The target, a primase-helicase zinc-binding domain-containing protein from Aeromonas (possibly a single domain of it), had the sequence: MTMAIKGGASPRFVSDVAAAACGHWPELLAAVGIDTPSRGKHGPCPACGGKDRFRLDDKGGRGTWICSQCGNGDGLDLVCRVFSTPPKEAAELIAPLVGLPAGGLDPIERERIQRQQQARAEQ

The starting binder, a nanobody of 117 residues, had the sequence: QVQLAESGGGLVQPGGSLRLSCSASGGFSLKYYVGWYRQAPGKQRELVASITTIGGERTNYADSVKGRFTISRDNVEKRVYLEMNNLKPEDTAVYYCNAIWKAKNYWGQGTQVTVSS

Here is the predicted structure of the unmutated complex.
Amino acid sequence: MTMAIKGGASPRFVSDVAAAACGHWPELLAAVGIDTPSRGKHGPCPACGGKDRFRLDDKGGRGTWICSQCGNGDGLDLVCRVFSTPPKEAAELIAPLVGLPAGGLDPIERERIQRQQQARAEQ
Amino acid sequence: QVQLAESGGGLVQPGGSLRLSCSASGGFSLKYYVGWYRQAPGKQRELVASITTIGGERTNYADSVKGRFTISRDNVEKRVYLEMNNLKPEDTAVYYCNAIWKAKNYWGQGTQVTVSS
């Protein structure tokens, strides 16, 4: 097992965050500002804005979802889509919310990721 | 605009206690993640303690402060506290409140804690 590296987060970091997030996706999505319909109900897609084409099922606590235009995925995939980030950066947003100390995420590095996300969203 | 404000810093003798307070303005709540960080001159900013409510209240502490510091949340007053006991000279630093809300990272201006004879 390789040690996690700062700024590049190991593949195990992403899986560790996903595991810690399990069972908490509705709250986590709300915490990062992603609005979803009540579990099991159709409503607007937070990624594409489409009316009534999105459903959050949260199967097995994984935050699973489906949108007739965007496809499907787990909770981390939804964060990736909404913020247009790779999985590592999406995991960096979630990690502190689930109390995960893995990787020792530096506040400066967290701030950099958030600035990048803001810049991407404004394009 | 959302702003965080720290208070409760000061000068204290070794073995003493202080309670830091963090509050937010602009209508946002400290309800998800709040962390206390500190930075001594010439050193990197480090996490001291954090509290999150996702999946129930969970706290985390740096090894150097375990058993001496306690982070807590007051839902009535909308504040997060860092209770610091048995303070040591190496705890001297500027302490910062950090909060995450709607994918944004917020910092206060910091409050100075000085532990000296």

Residues are numbered sequentially along each chain, without an antibody numbering scheme. All structures and binding outcomes described here were computed, and none was measured.

The site was largely helical, bringing together target residues H24 to G33, F83, and a stretch from L93 to Q114. In the binder's first complementarity-determining loop (CDR1), Y32 rested on target A31 and Y33 on target P96. CDR2 addressed the target around E27, L97 and V98, while CDR3 reached P96, F83 and A31 to G33. The binder's framework residues Y37 and W107 lay against target P107. Each round made substitutions in the incumbent, the best binder up to that point.

## Round 1: T52D, I54L and N105D

T52D and I54L in CDR2 were combined with N105D in CDR3. T52 had hydrogen-bonded to the backbone of target L97, I54 had packed against target H24, E27, L28 and L97, and N105 had grazed target R110 and E111. The variant ranked far lower than the starting design and had no reliable pose. Placing a charge beside the nonpolar L97 may have been costly, but no substitution was isolated.

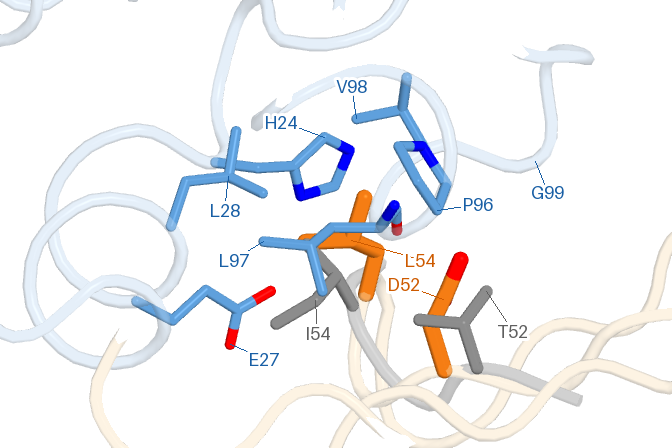
Binder I54L and T52D near target H24, E27, L28 and L97, with old side chains gray, new ones orange and target residues blue. These views use one predicted model apiece and draw its polar contacts as dashes; the discussion ignores those that don't recur across predictions.

## Round 2: Y32R and I54H

Y32R replaced the ring on target A31, and I54H the side chain nestled among target H24, E27, L28 and L97. Predicted binding was much weaker. The complex could not be placed with confidence, perhaps because both replacements brought more polar groups to packing positions.

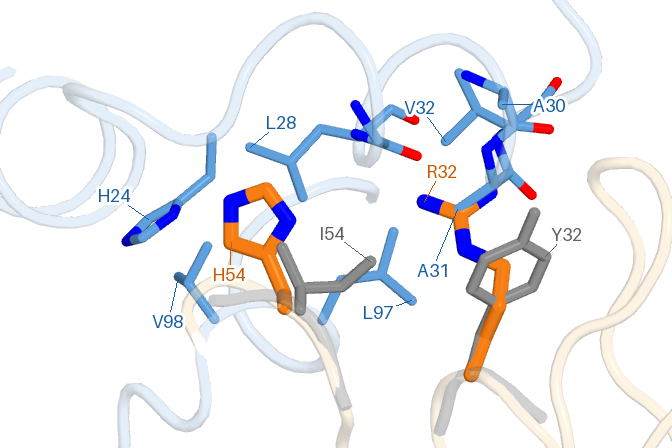
Binder I54H and Y32R, laid onto the earlier pose, near target H24, E27, A31 and L97.

## Round 3: Y32N

Y32N changed only the CDR1 tyrosine lying on target A31. It scored far below the incumbent, and no dependable binding mode emerged. The short, polar asparagine probably could not supply the packing surface of an aromatic ring.

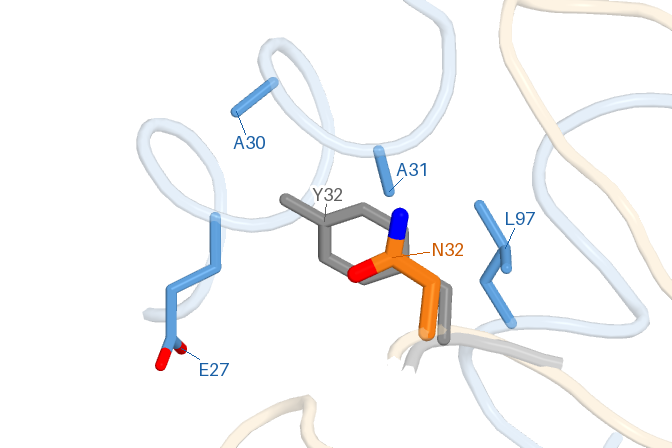
Binder Y32N beside target E27, A30, A31 and L97.

## Round 4: Y33R and N98S

Y33R removed the ring on target P96, while N98S altered a CDR3 residue with no lasting target contact. Predicted binding was reduced. R33 packed against target P96 and L97, S98 remained unengaged, and binder W107 lost target P107. Aromatic rings stack well on proline, which may favor tyrosine here, although an indirect effect of S98 was also possible.

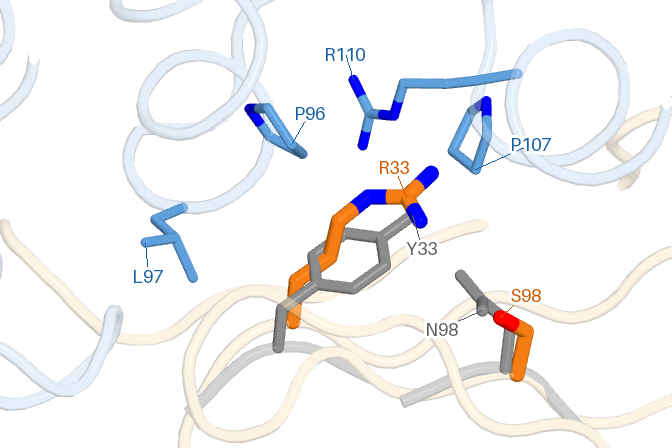
Binder Y33R and N98S with target P96, L97, P107 and R110.

## Round 5: Y32L and Y33R

Y32L and Y33R replaced the CDR1 tyrosines that rested on target A31 and P96, respectively. The pair ranked far lower and gave no trustworthy pose. Together with the preceding rounds, this suggested that the site suited aromatic side chains in CDR1.

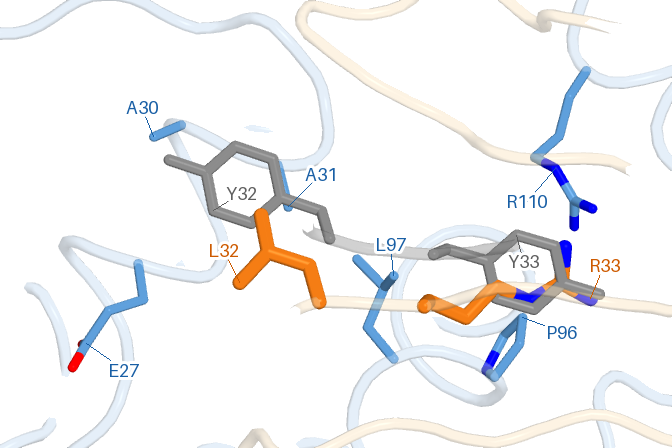
Binder Y32L and Y33R near target E27, A31, P96 and L97.

## Round 6: T52V

T52V exchanged a hydroxyl for a methyl group in a CDR2 residue that had packed on target L97 and bonded to its backbone. Predicted binding improved, and the variant became the incumbent. The pose shifted, leaving V52 only brushing target P96, L97 and G99, and binder W107 lost target P107. These contacts did not explain the gain, though valine may have been cheaper to withdraw from water.

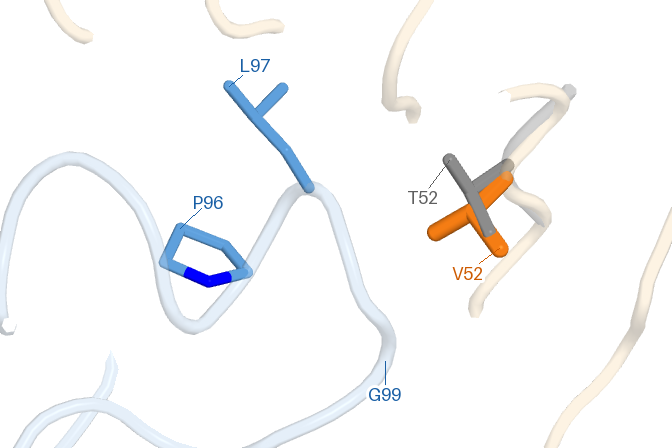
Binder T52V near target P96, L97 and G99, with the old binder laid onto the new pose.

## Round 7: K104R and N105D

K104R and N105D altered adjacent CDR3 residues, neither in steady contact with the target. Predicted affinity was higher, and both were carried forward. In a shifted pose, D105 formed a salt bridge with target R110 and hydrogen-bonded to Q114, whereas R104 only skimmed target Q114 and Q118. Binder Y37 settled on target P107 and V52 on G99, while A103 traded packing on target L93 for a backbone hydrogen bond to Q114. Pairing the acid with arginine seemed the likeliest cause, although this round did not separate the substitutions.

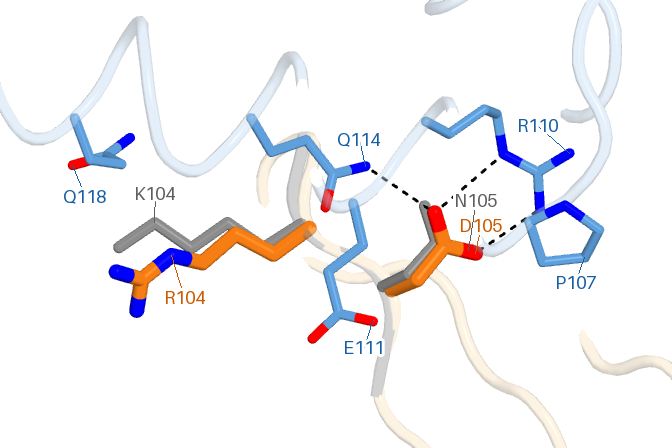
Binder N105D and K104R near target R110, Q114 and Q118, with the old binder laid onto the new pose.

## Round 8: G55Y

G55Y added a large ring where a CDR2 glycine had lightly touched target H24. The result scored far below the incumbent. Y55 packed against H24, but binder V52 lost target G99. The loop may have needed glycine's small size or backbone freedom.

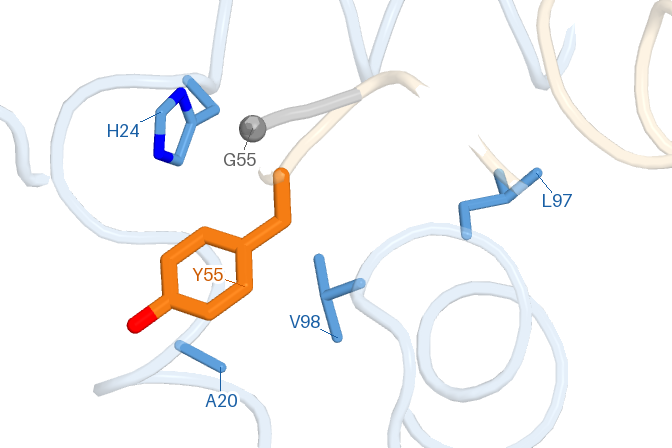
Binder G55Y beside target A20, H24, L97 and V98.

## Round 9: I54V, G55Y and K102Y

Here G55Y, beside target H24, was joined by I54V and K102Y. I54 had packed on target H24, E27 and L28, and K102 in CDR3 had lain on target G33 while bonding backbone to backbone with A31. Predicted binding was far weaker, with no credible pose. G55Y alone had caused a large drop, so the other substitutions could not be judged.

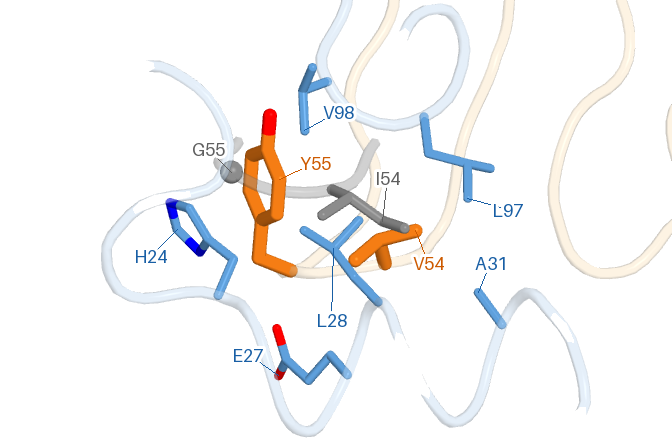
Binder I54V and G55Y near target H24, E27, L28 and L97.

## Round 10: D105P

D105P removed the aspartate that paired with target R110 and hydrogen-bonded to Q114. Predicted affinity was lower. P105 made no persistent target contact, as might be expected of a residue with neither a charge nor a backbone amide hydrogen.

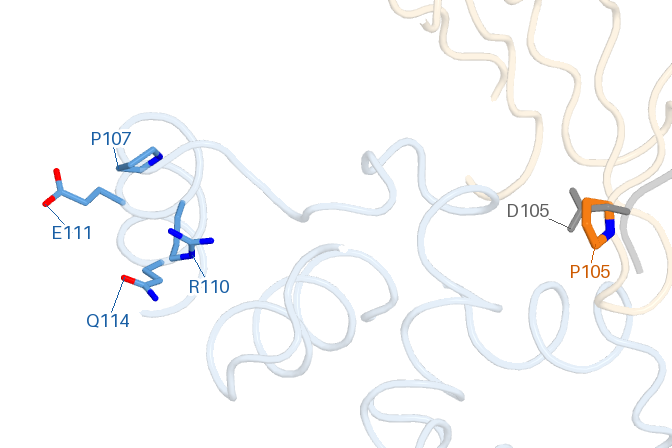
Binder D105P with target P107, R110, E111 and Q114.

## Round 11: D105R

D105R reversed the charge facing target R110 and Q114. This variant ranked lower than the incumbent. The pose moved, R105 merely grazed target P96, and binder A103 lost its bond to Q114, although I100 gained contact with target L97. Repulsion from R110 in place of a salt bridge was a plausible cause.

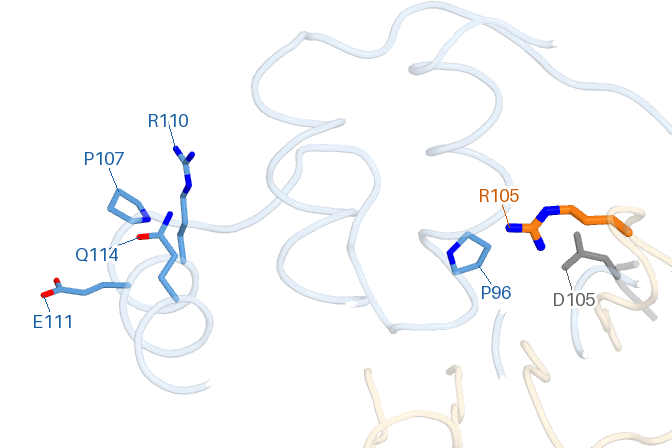
Binder D105R with target P96, R110, E111 and Q114.

## Round 12: V52N

V52N put an amide in place of the valine lying on target G99. Predicted binding was sharply reduced, even though N52 hydrogen-bonded to the backbone of target P96 and packed on L97. Threonine and asparagine had each made a hydrogen bond yet ranked below valine, suggesting a preference for a compact nonpolar group.

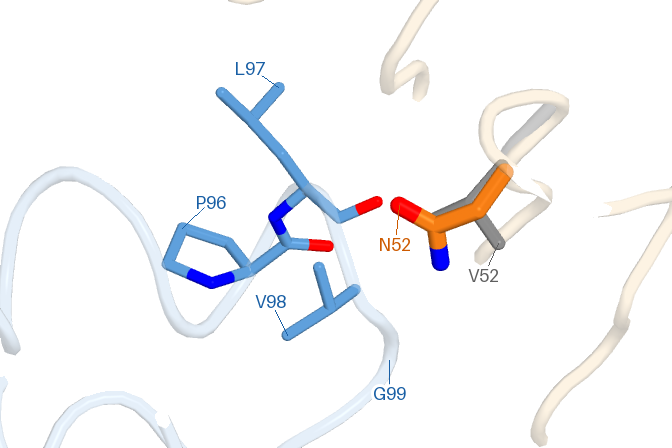
Binder V52N beside target P96, L97, V98 and G99.

## Round 13: I100Y

I100Y enlarged a CDR3 residue that rested on target P96. The variant scored above the incumbent and replaced it. Y100 packed against target L93, P96, L97 and R110 and hydrogen-bonded to the L93 backbone, while binder Y32 gained contact with L97. The ring probably covered this mostly hydrophobic surface more fully, with a partner available for its polar tip.

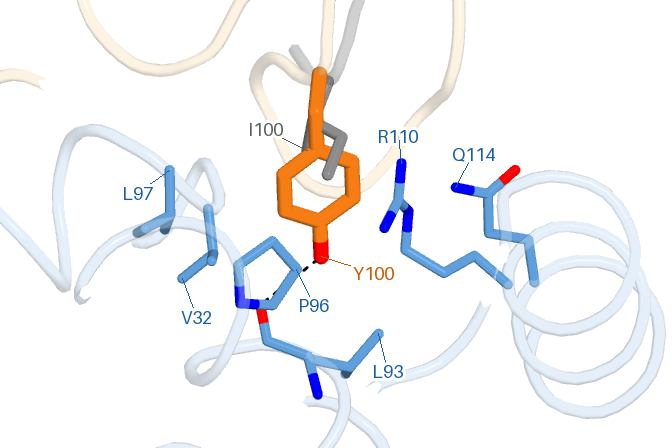
Binder I100Y among target L93, P96, L97 and R110.

## Round 14: I54W

I54W introduced an indole where isoleucine met target H24, E27 and L28. Predicted affinity was much lower. W54 kept those contacts and added target L97, which binder Y32 no longer reached. The bulky ring may have crowded its neighbors at the interface.

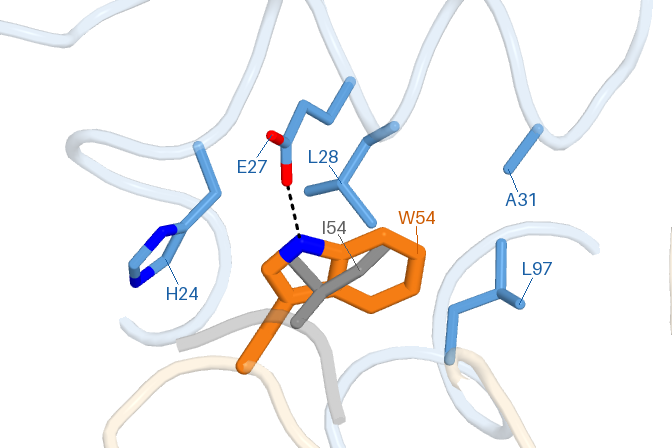
Binder I54W among target H24, E27, L28, A31 and L97.

## Round 15: F28L, T53N and R104K

F28L in CDR1 and T53N in CDR2 changed residues without stable target contacts, and R104K replaced an arginine that by now lay on target Q114. Predicted binding was stronger, so all three were kept. Binder L28 stayed unengaged, while N53 and K104 only brushed target E27 and Q114, respectively.

Elsewhere, binder Y37 gained a hydrogen bond to the backbone of target L105, R45 packed on target P107, and D105 packed on target Q114. Binder Y100 lost target R110, and A103 lost target V32. Better seating of the framework may have accounted for the gain, but no single substitution could be credited.

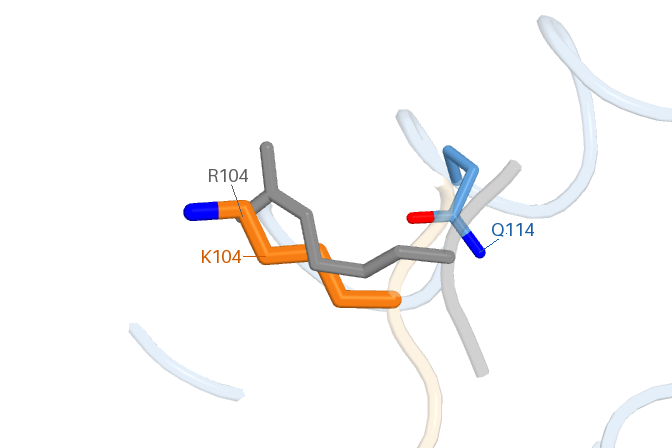
Binder R104K beside target Q114.

## Round 16: K104Y

K104Y replaced the lysine in glancing contact with target Q114. It ranked lower than the incumbent. Y104 packed more fully on Q114, so the contacts offered no clear explanation.

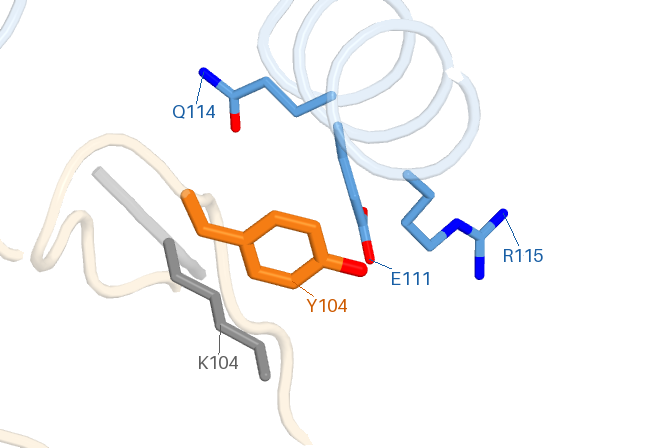
Binder K104Y with target E111, Q114 and R115.

## Round 17: K102H and D105L

K102H altered the residue bonded to target A31 and lying on G33, and D105L altered the partner of target R110 and Q114. Predicted binding was greatly reduced. H102 preserved the lysine's contacts, whereas binder L105 packed on target R110 and E111 without the aspartate's polar bonds. The framework contacts gained in round 15 also disappeared. Losing the acid probably contributed, given rounds 10 and 11, though histidine may have added to the drop.

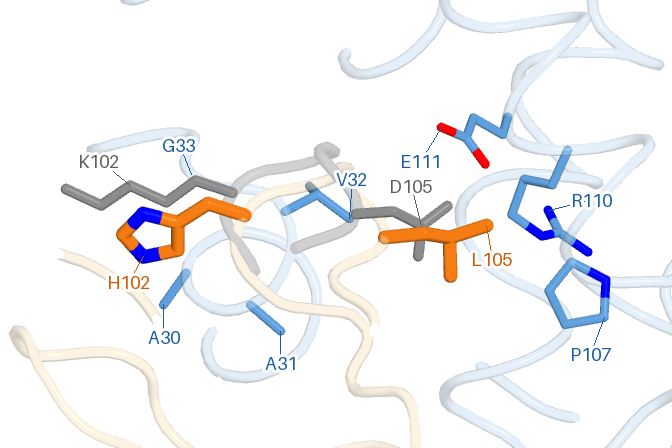
Binder D105L and K102H with target A31, G33, R110 and E111.

## Round 18: Y100I

Y100I restored isoleucine where tyrosine packed on target L93, P96 and L97 and bonded to the L93 backbone. The reversion scored below the incumbent. I100 touched target P96 and R110, and binder A103 regained target V32, but Y32 lost target L97 and the framework contacts from round 15 were lost. Tyrosine thus appeared to support the interface beyond its own contacts.

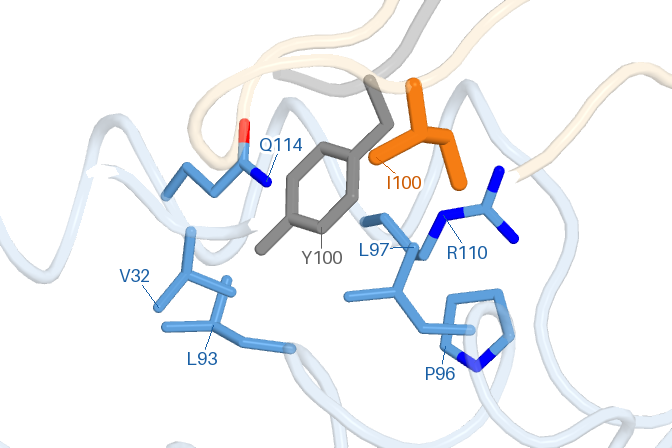
Binder Y100I among target V32, L93, P96, L97 and R110.

## The resulting design

The best design came from round 15 and ranked far higher than the start. It carried F28L, T52V, T53N, I100Y and N105D, with position 104 back at lysine, and its interface was predicted with confidence.

Its sequence was: QVQLAESGGGLVQPGGSLRLSCSASGGLSLKYYVGWYRQAPGKQRELVASIVNIGGERTNYADSVKGRFTISRDNVEKRVYLEMNNLKPEDTAVYYCNAYWKAKDYWGQGTQVTVSS

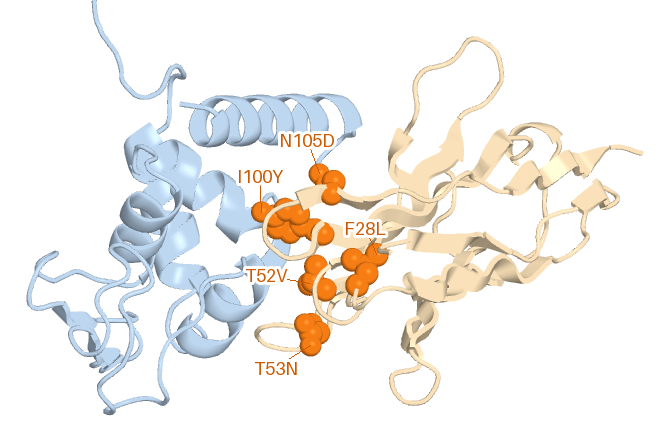
The final complex, with the target pale blue, the binder pale orange and side chains that differ from the start as orange spheres.

## What the target wanted from a binder

In CDR3, the predictions favored tyrosine at position 100, covering target L93, P96 and L97, and aspartate at 105, pairing with target R110 and bonding to Q114. Binder K102 and A103 added backbone hydrogen bonds to target A31 and Q114. In CDR1, they favored keeping Y32 against target E27, A31 and L97, and probably Y33 against P96 and R110, although Y33 was never changed alone. In CDR2, they favored a compact nonpolar valine at 52 over target G99, isoleucine at 54 against target H24, E27 and L28, and glycine at 55. Binder Y37, R45, L47, R58 and N60 engaged the target between V98 and P107 but were not varied.

The predictions argued against polar side chains at binder position 52, large rings at 54 or 55, tyrosine at 104, and removal of the ring at 32 or 100 or the acid at 105. An added contact or hydrogen bond was not enough in itself to strengthen predicted binding.